# Side-chain replacements in an antibody Fv against a *Rhodococcus opacus* serine protease

The target was a serine protease from *Rhodococcus opacus*: MGLAVPINSTTRQIIAALVSAGRVRRAWLGIAGMQVPLPPKLQGRIGSKTGLQVAGVSPGSPAAEAGLRRGDIMVELDGKPIVTTTAVQRLMVEDAIDRQIEITVWRNGALVDVFARPRELAA

The starting Fv comprised a heavy chain (HC) and a light chain (LC), each numbered sequentially: VH: EVQLVQSGAEVKKPGASVKVSCKASGYTFTDYNMHWVRQAPGQGLEWIGGIILRSGNTIYRRKFQGRVTMTADTSTSTVYMELSSLRSEDTAVYYCARLADGPFDYWGQGTLVTVSS VL: DVQVTQSPSSLSASVGDRVTITCRSSQSLDLDLGKLALSWYLHKPGKAPQLLIYKASFRASGVPDRFSGSGSGTDFTLTISSLQPEDFATYYCMQTFDWPITFGQGTKVEIK

Computed backbone of the complex, before any changes:
Amino acid sequence: MGLAVPINSTTRQIIAALVSAGRVRRAWLGIAGMQVPLPPKLQGRIGSKTGLQVAGVSPGSPAAEAGLRRGDIMVELDGKPIVTTTAVQRLMVEDAIDRQIEITVWRNGALVDVFARPRELAA
Amino acid sequence: EVQLVQSGAEVKKPGASVKVSCKASGYTFTDYNMHWVRQAPGQGLEWIGGIILRSGNTIYRRKFQGRVTMTADTSTSTVYMELSSLRSEDTAVYYCARLADGPFDYWGQGTLVTVSS
Amino acid sequence: DVQVTQSPSSLSASVGDRVTITCRSSQSLDLDLGKLALSWYLHKPGKAPQLLIYKASFRASGVPDRFSGSGSGTDFTLTISSLQPEDFATYYCMQTFDWPITFGQGTKVEIK
Repeated sequence: MGLAVPINSTTRQIIAALVSAGRVRRAWLGIAGMQVPLPPKLQGRIGSKTGLQVAGVSPGSPAAEAGLRRGDIMVELDGKPIVTTTAVQRLMVEDAIDRQIEITVWRNGALVDVFARPRELAA
Repeated sequence: EVQLVQSGAEVKKPGASVKVSCKASGYTFTDYNMHWVRQAPGQGLEWIGGIILRSGNTIYRRKFQGRVTMTADTSTSTVYMELSSLRSEDTAVYYCARLADGPFDYWGQGTLVTVSS
Repeated sequence: DVQVTQSPSSLSASVGDRVTITCRSSQSLDLDLGKLALSWYLHKPGKAPQLLIYKASFRASGVPDRFSGSGSGTDFTLTISSLQPEDFATYYCMQTFDWPITFGQGTKVEIK
């Protein structure tokens, strides 16, 4: 197996932003998360055995404004399955800034959709 | 220039209510959330709660749940905090504070509320 | 709830002294993208609190270079490298990792 890593769409967006603006701009959501197993019935629907449980929601963050809560298990963000904090970070790039993004969470035995508007990560 | 200007000092009897105002200027009012923090004599800072101005949603510290109401008037860029069923231990300076992405970056001048029998 | 505890609760110092205040959190304050949910405030009687440090180590606008913050996870430090007459005040750390927002109990810095 080769060690080459193909350039994905997120990598291309980062490269394009560096070229046009002379730096990379990032979005932030304001959560801490940990990987947890999903209920078996949900695993088939989501296509993953795990989700990302919200361990903290920073007051005043885009996540707090969207109504994310500690204990929510994130399963999808912007139509993409979410199983790690790296997957969330990969989506928090320039084109996410100030865009309404749908997040699906498992909360109290049901899937709930919340809508977040990530803000630019300030220096 | 960001400014948060609060209403004047209040003297109340136990069991009464108080309503403190906080008028914001120098920024787009609905871009930030407004919170209330108090300091009782000889005590540290204590968070009371806040209001998310884009939605009107409120979040209160558990000990104040049921006694506090936070509201806003976007036409006057003013936030209000009403605390009911006042007790002597509610004597404090009450601050409004604007929550940025992490810190309280601007604070009102404070409003002394004295509760005495 | 996330608790933050300051040490010491008070100290006496002279102008020119180096002052160190610690803040310990009951859990890690790390957020996404390495953002640290800790800030420091200065508070004098009769005045509003003033933001000094946010994200554990960034000085707010207009805050002198003698103020610095450091730390991550659960342990954080505010340092004043050379204490000035206007620095005699009470200092608070604050966490915004999760609801409810909580402050340390305060550290009073007094003239020796």

All structures and effects on binding were computed, and are best read as plausible predictions rather than measurements.

## 1. LC D98W

LC Asp98, in CDR-L3, lay against target Gly56, formed a salt bridge with Arg70 and hydrogen-bonded to the Val57 backbone. With D98W, the Fv was predicted to bind less strongly, and the parent was retained. The variant could not be placed reliably, so its contacts were unknown, although tryptophan could not have preserved the salt bridge.

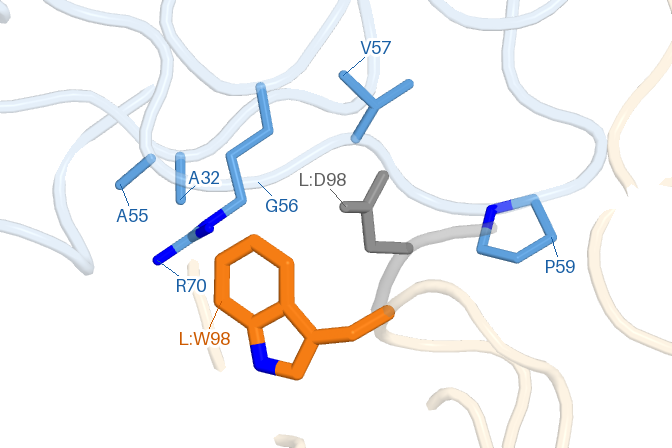
LC D98W near target Gly56, Val57 and Arg70, with the old side chain in gray, the new one in orange and target residues in blue. Throughout, dashed lines are the polar contacts of just the one model drawn; the text counts only contacts that most of the models share.

## 2. LC D98M

This step exchanged the same aspartate, the partner of target Arg70, for a flexible methionine. Predicted binding moved downward, and the parent stood. Again no dependable pose emerged. The two results suggested that the site favored a carboxylate over hydrophobic bulk.

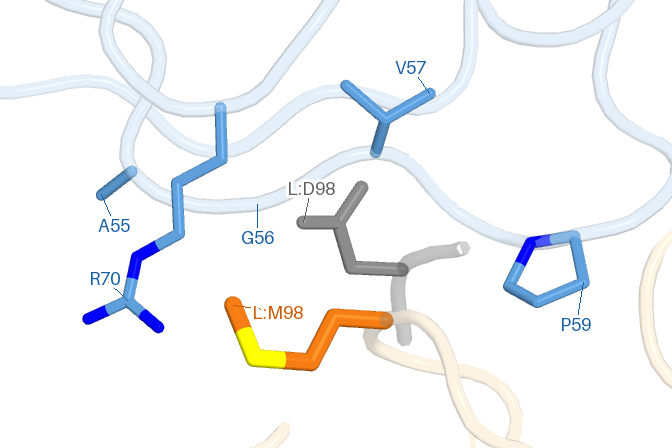
LC D98M near target Gly56, Val57 and Arg70.

## 3. LC D32I

LC Asp32, in CDR-L1, hydrogen-bonded to the target backbone at Leu29, Gly30 and Ile31. Following D32I, modelled binding was enhanced, and the variant became the parent. Isoleucine kept the main-chain bond to target Ile31 and packed against Ile31, Thr85 and Val88, while LC Leu33 gained contact with target Met92. Covering this largely nonpolar patch between strand and helix probably outweighed the lost hydrogen bonds.

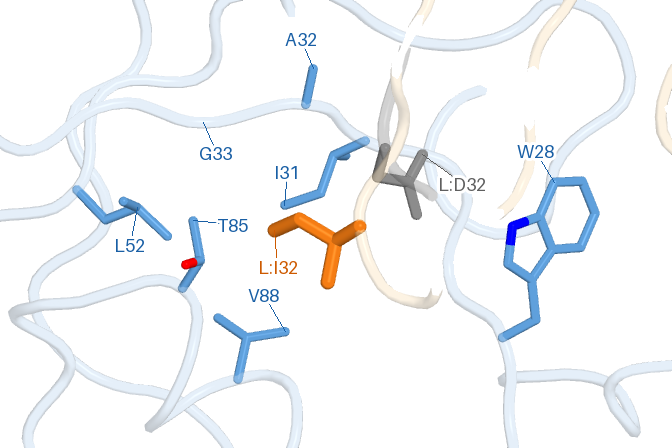
LC D32I among target Ile31, Thr85 and Val88.

## 4. LC D30L

LC Asp30, also in CDR-L1, only grazed target Ala32. Its replacement by leucine strengthened predicted binding and was carried forward. Leucine was equally peripheral, and LC Phe97 lost its contact with target Ala55, so the contacts did not explain the gain.

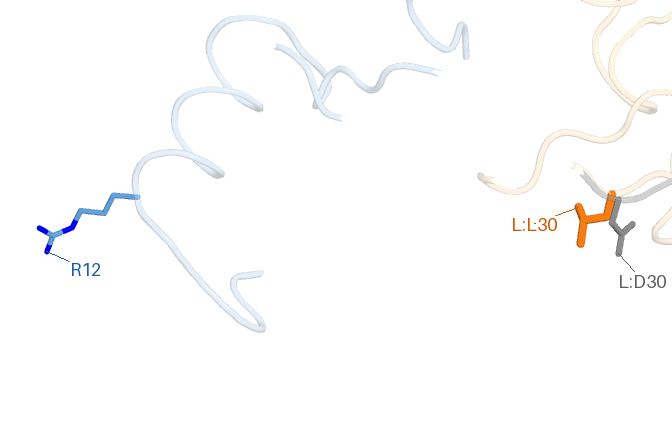
LC D30L shown with target Arg12.

## 5. LC L31M

The neighboring LC Leu31 rested against target Ile31 and Ser58. According to the model, L31M probably impaired recognition of the target, and it was not kept. Methionine retained both contacts and added target Ala32, while LC Lys35 reached target Leu121 and LC Phe97 regained Ala55. The extra contacts did not account for the decline, which may have reflected the cost of ordering a more flexible side chain.

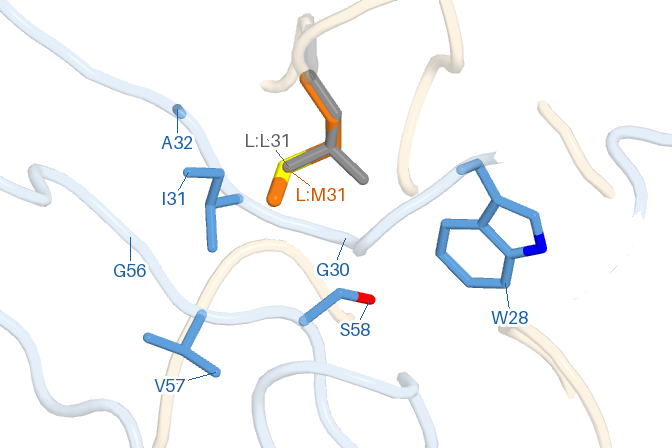
LC L31M beside target Ile31, Ala32 and Ser58.

## 6. LC K35V

LC Lys35, in CDR-L1, leaned on target Trp28 without forming a salt bridge to the target. The prediction for K35V was a large improvement, and the variant became the parent. Valine touched both Trp28 and Leu121 of the target. Elsewhere, LC Tyr54 gained a hydrogen bond to the target Ala123 backbone, and LC Leu31 and Phe97 met target Ala32 and Ala55, respectively. A compact, uncharged residue plausibly suited this hydrophobic surface and let its neighbors settle closer.

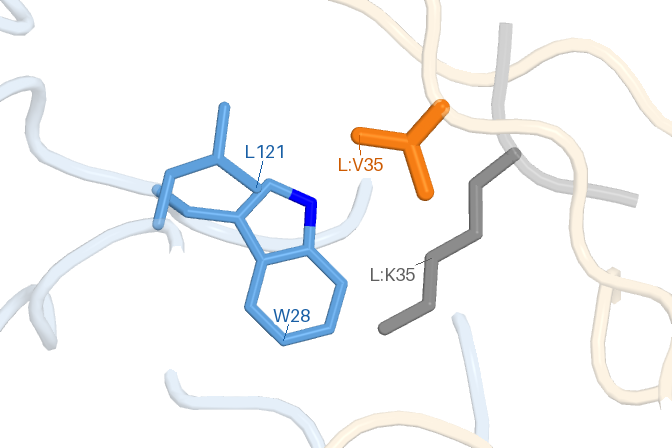
LC K35V beside target Trp28 and Leu121.

## 7. LC L33Q/W99F

Two replacements were made together. LC Leu33 had touched target Trp28, Gln89, Met92 and Leu121, and LC Trp99, in CDR-L3, had rested on target Pro59. With L33Q/W99F, the Fv was expected to bind more strongly, and both were carried forward.

LC Gln33 still touched target Met92 and Leu121 and added a hydrogen bond to the Ala27 backbone, while LC Phe99 contacted both Pro59 and Ala64. Nearby, LC Leu31 reached target Trp28 and LC Phe97 recovered a main-chain bond to Val57, although LC Ile32 lost contact with Gln89. The new polar anchor, the smaller ring or both could have been responsible, since neither replacement was tested alone.

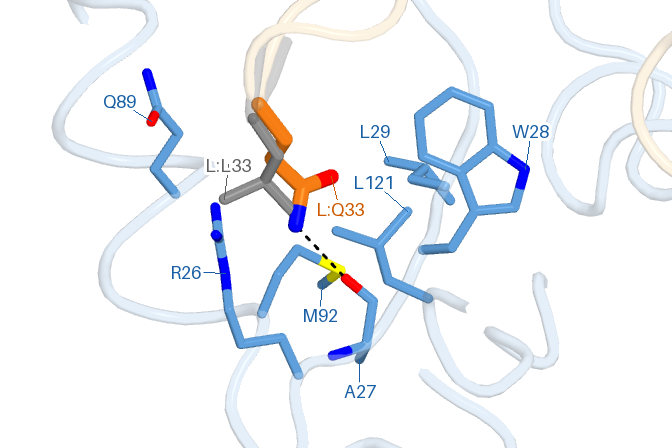
LC L33Q near target Ala27, Met92 and Leu121.

## 8. LC L31I

LC Leu31 now contacted target Trp28, Ile31, Ala32 and Ser58. On its replacement by isoleucine, predicted binding fell sharply, and the parent was retained. The pose shifted, leaving the new residue only brushing target Ile31 and Ala32. LC Ile32 traded target Val88 for Ala32, and LC Phe97 lost its main-chain bond to Val57. Branching next to the backbone probably fitted poorly; taken with L31M, this pointed to a preference for leucine's particular shape.

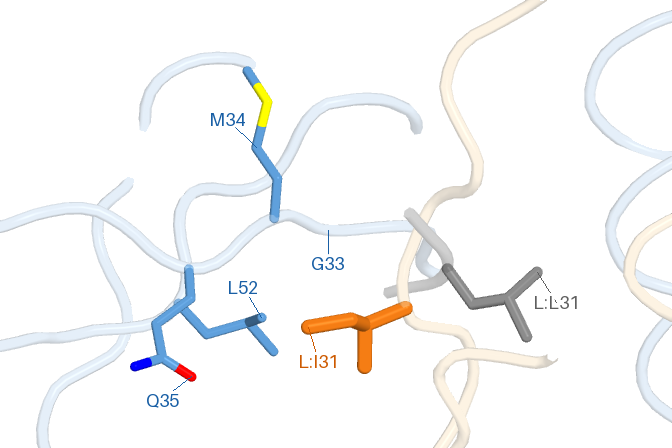
LC L31I near target Gly33, Met34, Gln35 and Leu52, with the old binder superposed on the new pose.

## 9. LC F97Y/D98L

LC Phe97 lay across target strand residues Ala32, Ala55 and Gly56, while LC Asp98 engaged Arg70 and the Val57 backbone. Following F97Y/D98L, computed binding was reduced, and neither replacement was kept. Tyrosine reproduced the contacts of phenylalanine. Leucine stayed against target Gly56 and Arg70 but made neither the salt bridge nor the hydrogen bond, and LC Leu31 and Phe99 lost target Ser58 and Ala64, respectively. Loss of the carboxylate was the likelier cause, given steps 1 and 2, but the two effects were not separated.

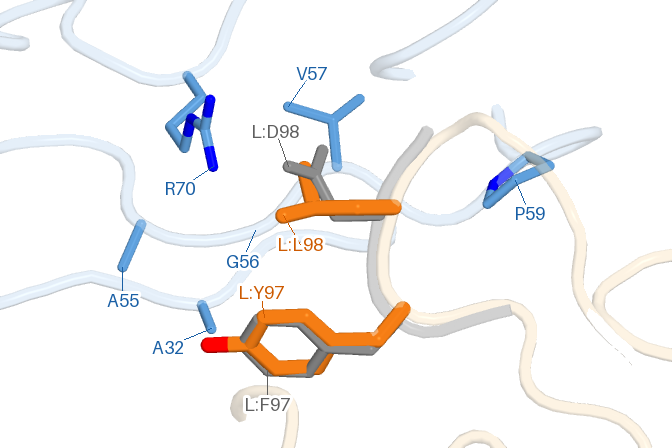
LC F97Y/D98L near target Ala32, Ala55, Gly56, Val57 and Arg70.

## 10. LC F99M

LC Phe99 spanned target Pro59 and the helical Ala64. Replacing it with methionine weakened predicted binding, so phenylalanine remained. Methionine touched only Pro59, and the main-chain bond between LC Phe97 and target Val57 disappeared. The rigid phenyl ring may have filled this site better and steadied CDR-L3.

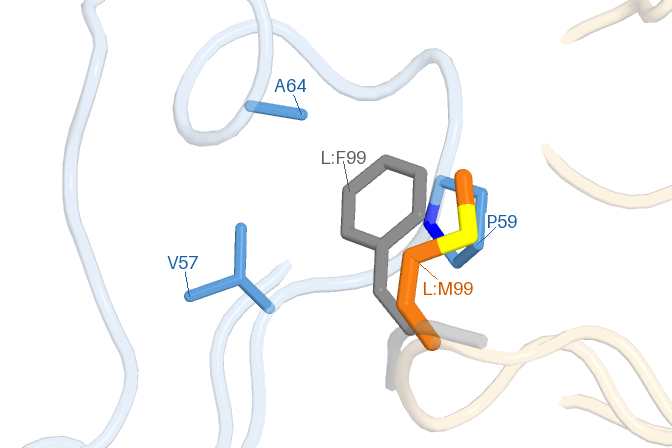
LC F99M near target Val57, Pro59 and Ala64.

## 11. HC D101Q

HC Asp101, in CDR-H3, touched target Trp28 and formed a salt bridge with Arg119. In the model, D101Q probably left recognition of the target intact, and the parent was unchanged. Glutamine gave up the salt bridge but kept Trp28, touched Ala122 and hydrogen-bonded to the target backbone at Glu120 and Ala122. LC Leu31 and Val35 lost target Trp28, and LC Phe58 lost Ala123. The gains and losses apparently balanced.

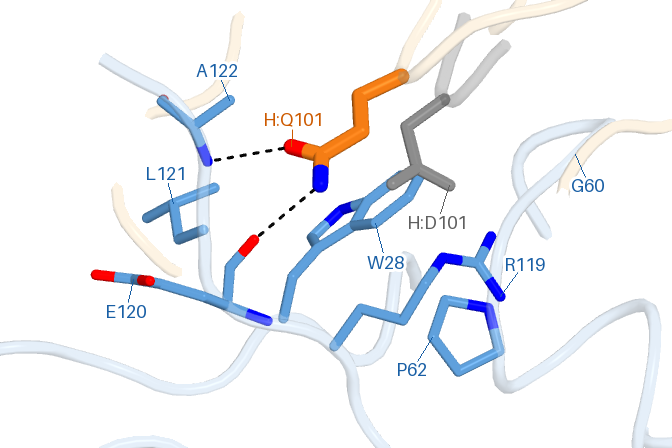
HC D101Q near target Trp28, Arg119, Glu120 and Ala122.

## 12. HC D101E

This replacement lengthened the same acidic side chain beside target Trp28 and Arg119. The prediction for D101E was a roughly neutral change, and aspartate was retained. Glutamate preserved the salt bridge, packed against both residues and hydrogen-bonded to Trp28. LC Ile32 gained target Ala32 and Gln89, whereas LC Tyr54 lost its bond to Ala123. These target loops seemed to accommodate several polar arrangements about equally well.

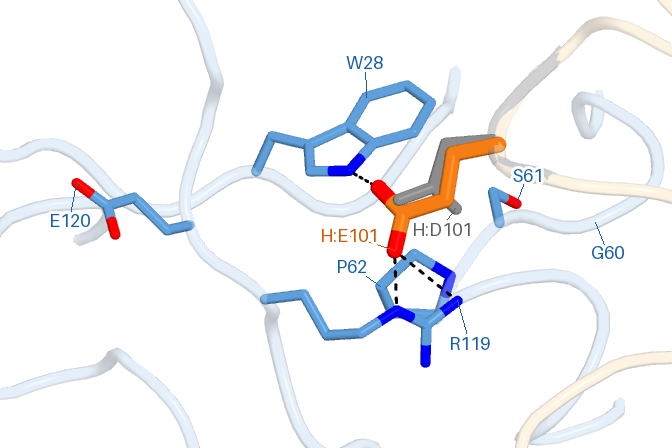
HC D101E near target Trp28 and Arg119.

## 13. LC I32S

LC Ile32 covered target Ile31, Thr85 and Val88. With serine in its place, the Fv was predicted to bind less strongly, and the parent stood. Serine kept the main-chain bond and added hydrogen bonds to the target backbone at Ile31 and Gly33, while LC Gln33 gained contact with Trp28 and a bond to the Leu29 backbone. The isoleucine's packing was gone, however, and as in step 3 it appeared to be worth more than added polar contacts.

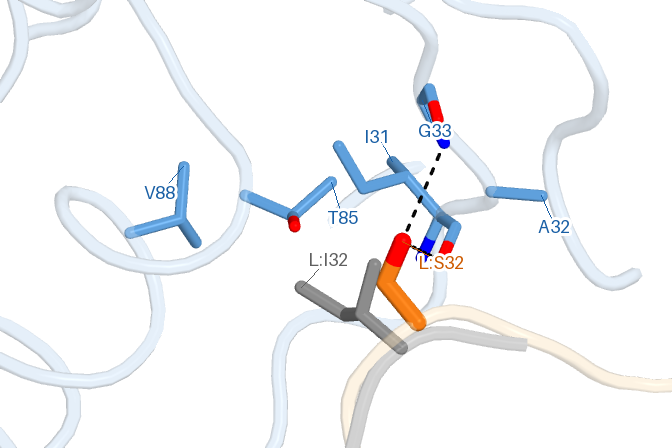
LC I32S among target Ile31, Gly33, Thr85 and Val88.

## 14. LC I101W

LC Ile101, in CDR-L3, sat against target Pro59. With I101W, predicted binding dropped steeply, and the replacement was discarded. No trustworthy pose was obtained, so contacts could not explain the result. Crowding was one possibility, because LC Thr96, LC Phe99 and HC Leu99 already surrounded that proline.

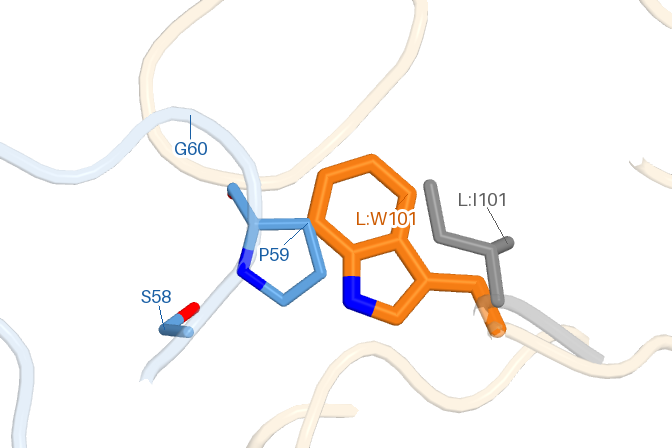
LC I101W near target Ser58, Pro59 and Gly60, with the variant superposed on the parent's pose.

## The resulting design and the target's preferences

The best design carried LC D30L/D32I/L33Q/K35V/W99F and ranked far above the start, with a confidently predicted interface: VH: EVQLVQSGAEVKKPGASVKVSCKASGYTFTDYNMHWVRQAPGQGLEWIGGIILRSGNTIYRRKFQGRVTMTADTSTSTVYMELSSLRSEDTAVYYCARLADGPFDYWGQGTLVTVSS VL: DVQVTQSPSSLSASVGDRVTITCRSSQSLLLIQGVLALSWYLHKPGKAPQLLIYKASFRASGVPDRFSGSGSGTDFTLTISSLQPEDFATYYCMQTFDFPITFGQGTKVEIK

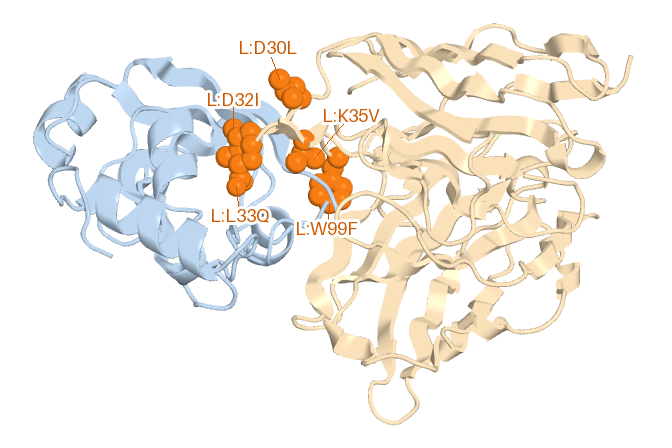
The whole final complex, with the target in pale blue, the binder in pale orange and side chains differing from the start as orange spheres.

The predictions favored an interface carried mainly by CDR-L1 and CDR-L3. In CDR-L1, they preferred LC Leu31 for its shape, nonpolar Ile32 against target Ile31, Thr85 and Val88, and compact Val35 against target Trp28. LC Leu30 was favored for reasons that remained unclear, and LC Gln33, bonded to the target backbone, was supported only jointly with LC Phe99.

In CDR-L3, they favored acidic LC Asp98 facing target Arg70, with aromatic LC Phe99 and aliphatic LC Ile101 around target Pro59. LC Thr96 and Phe97 supplied main-chain hydrogen bonds to target Ser58 and Val57. HC position 101 was more tolerant, accepting aspartate, glutamate or glutamine near target Arg119.

On the LC, the predictions argued against methionine or isoleucine at position 31, small polar residues at 32, lysine at 35, hydrophobic residues at 98, methionine at 99 and tryptophan at 101. Overall, they favored side chains matched to the local shape and polarity of the target, and additional contacts alone did not ensure a better design.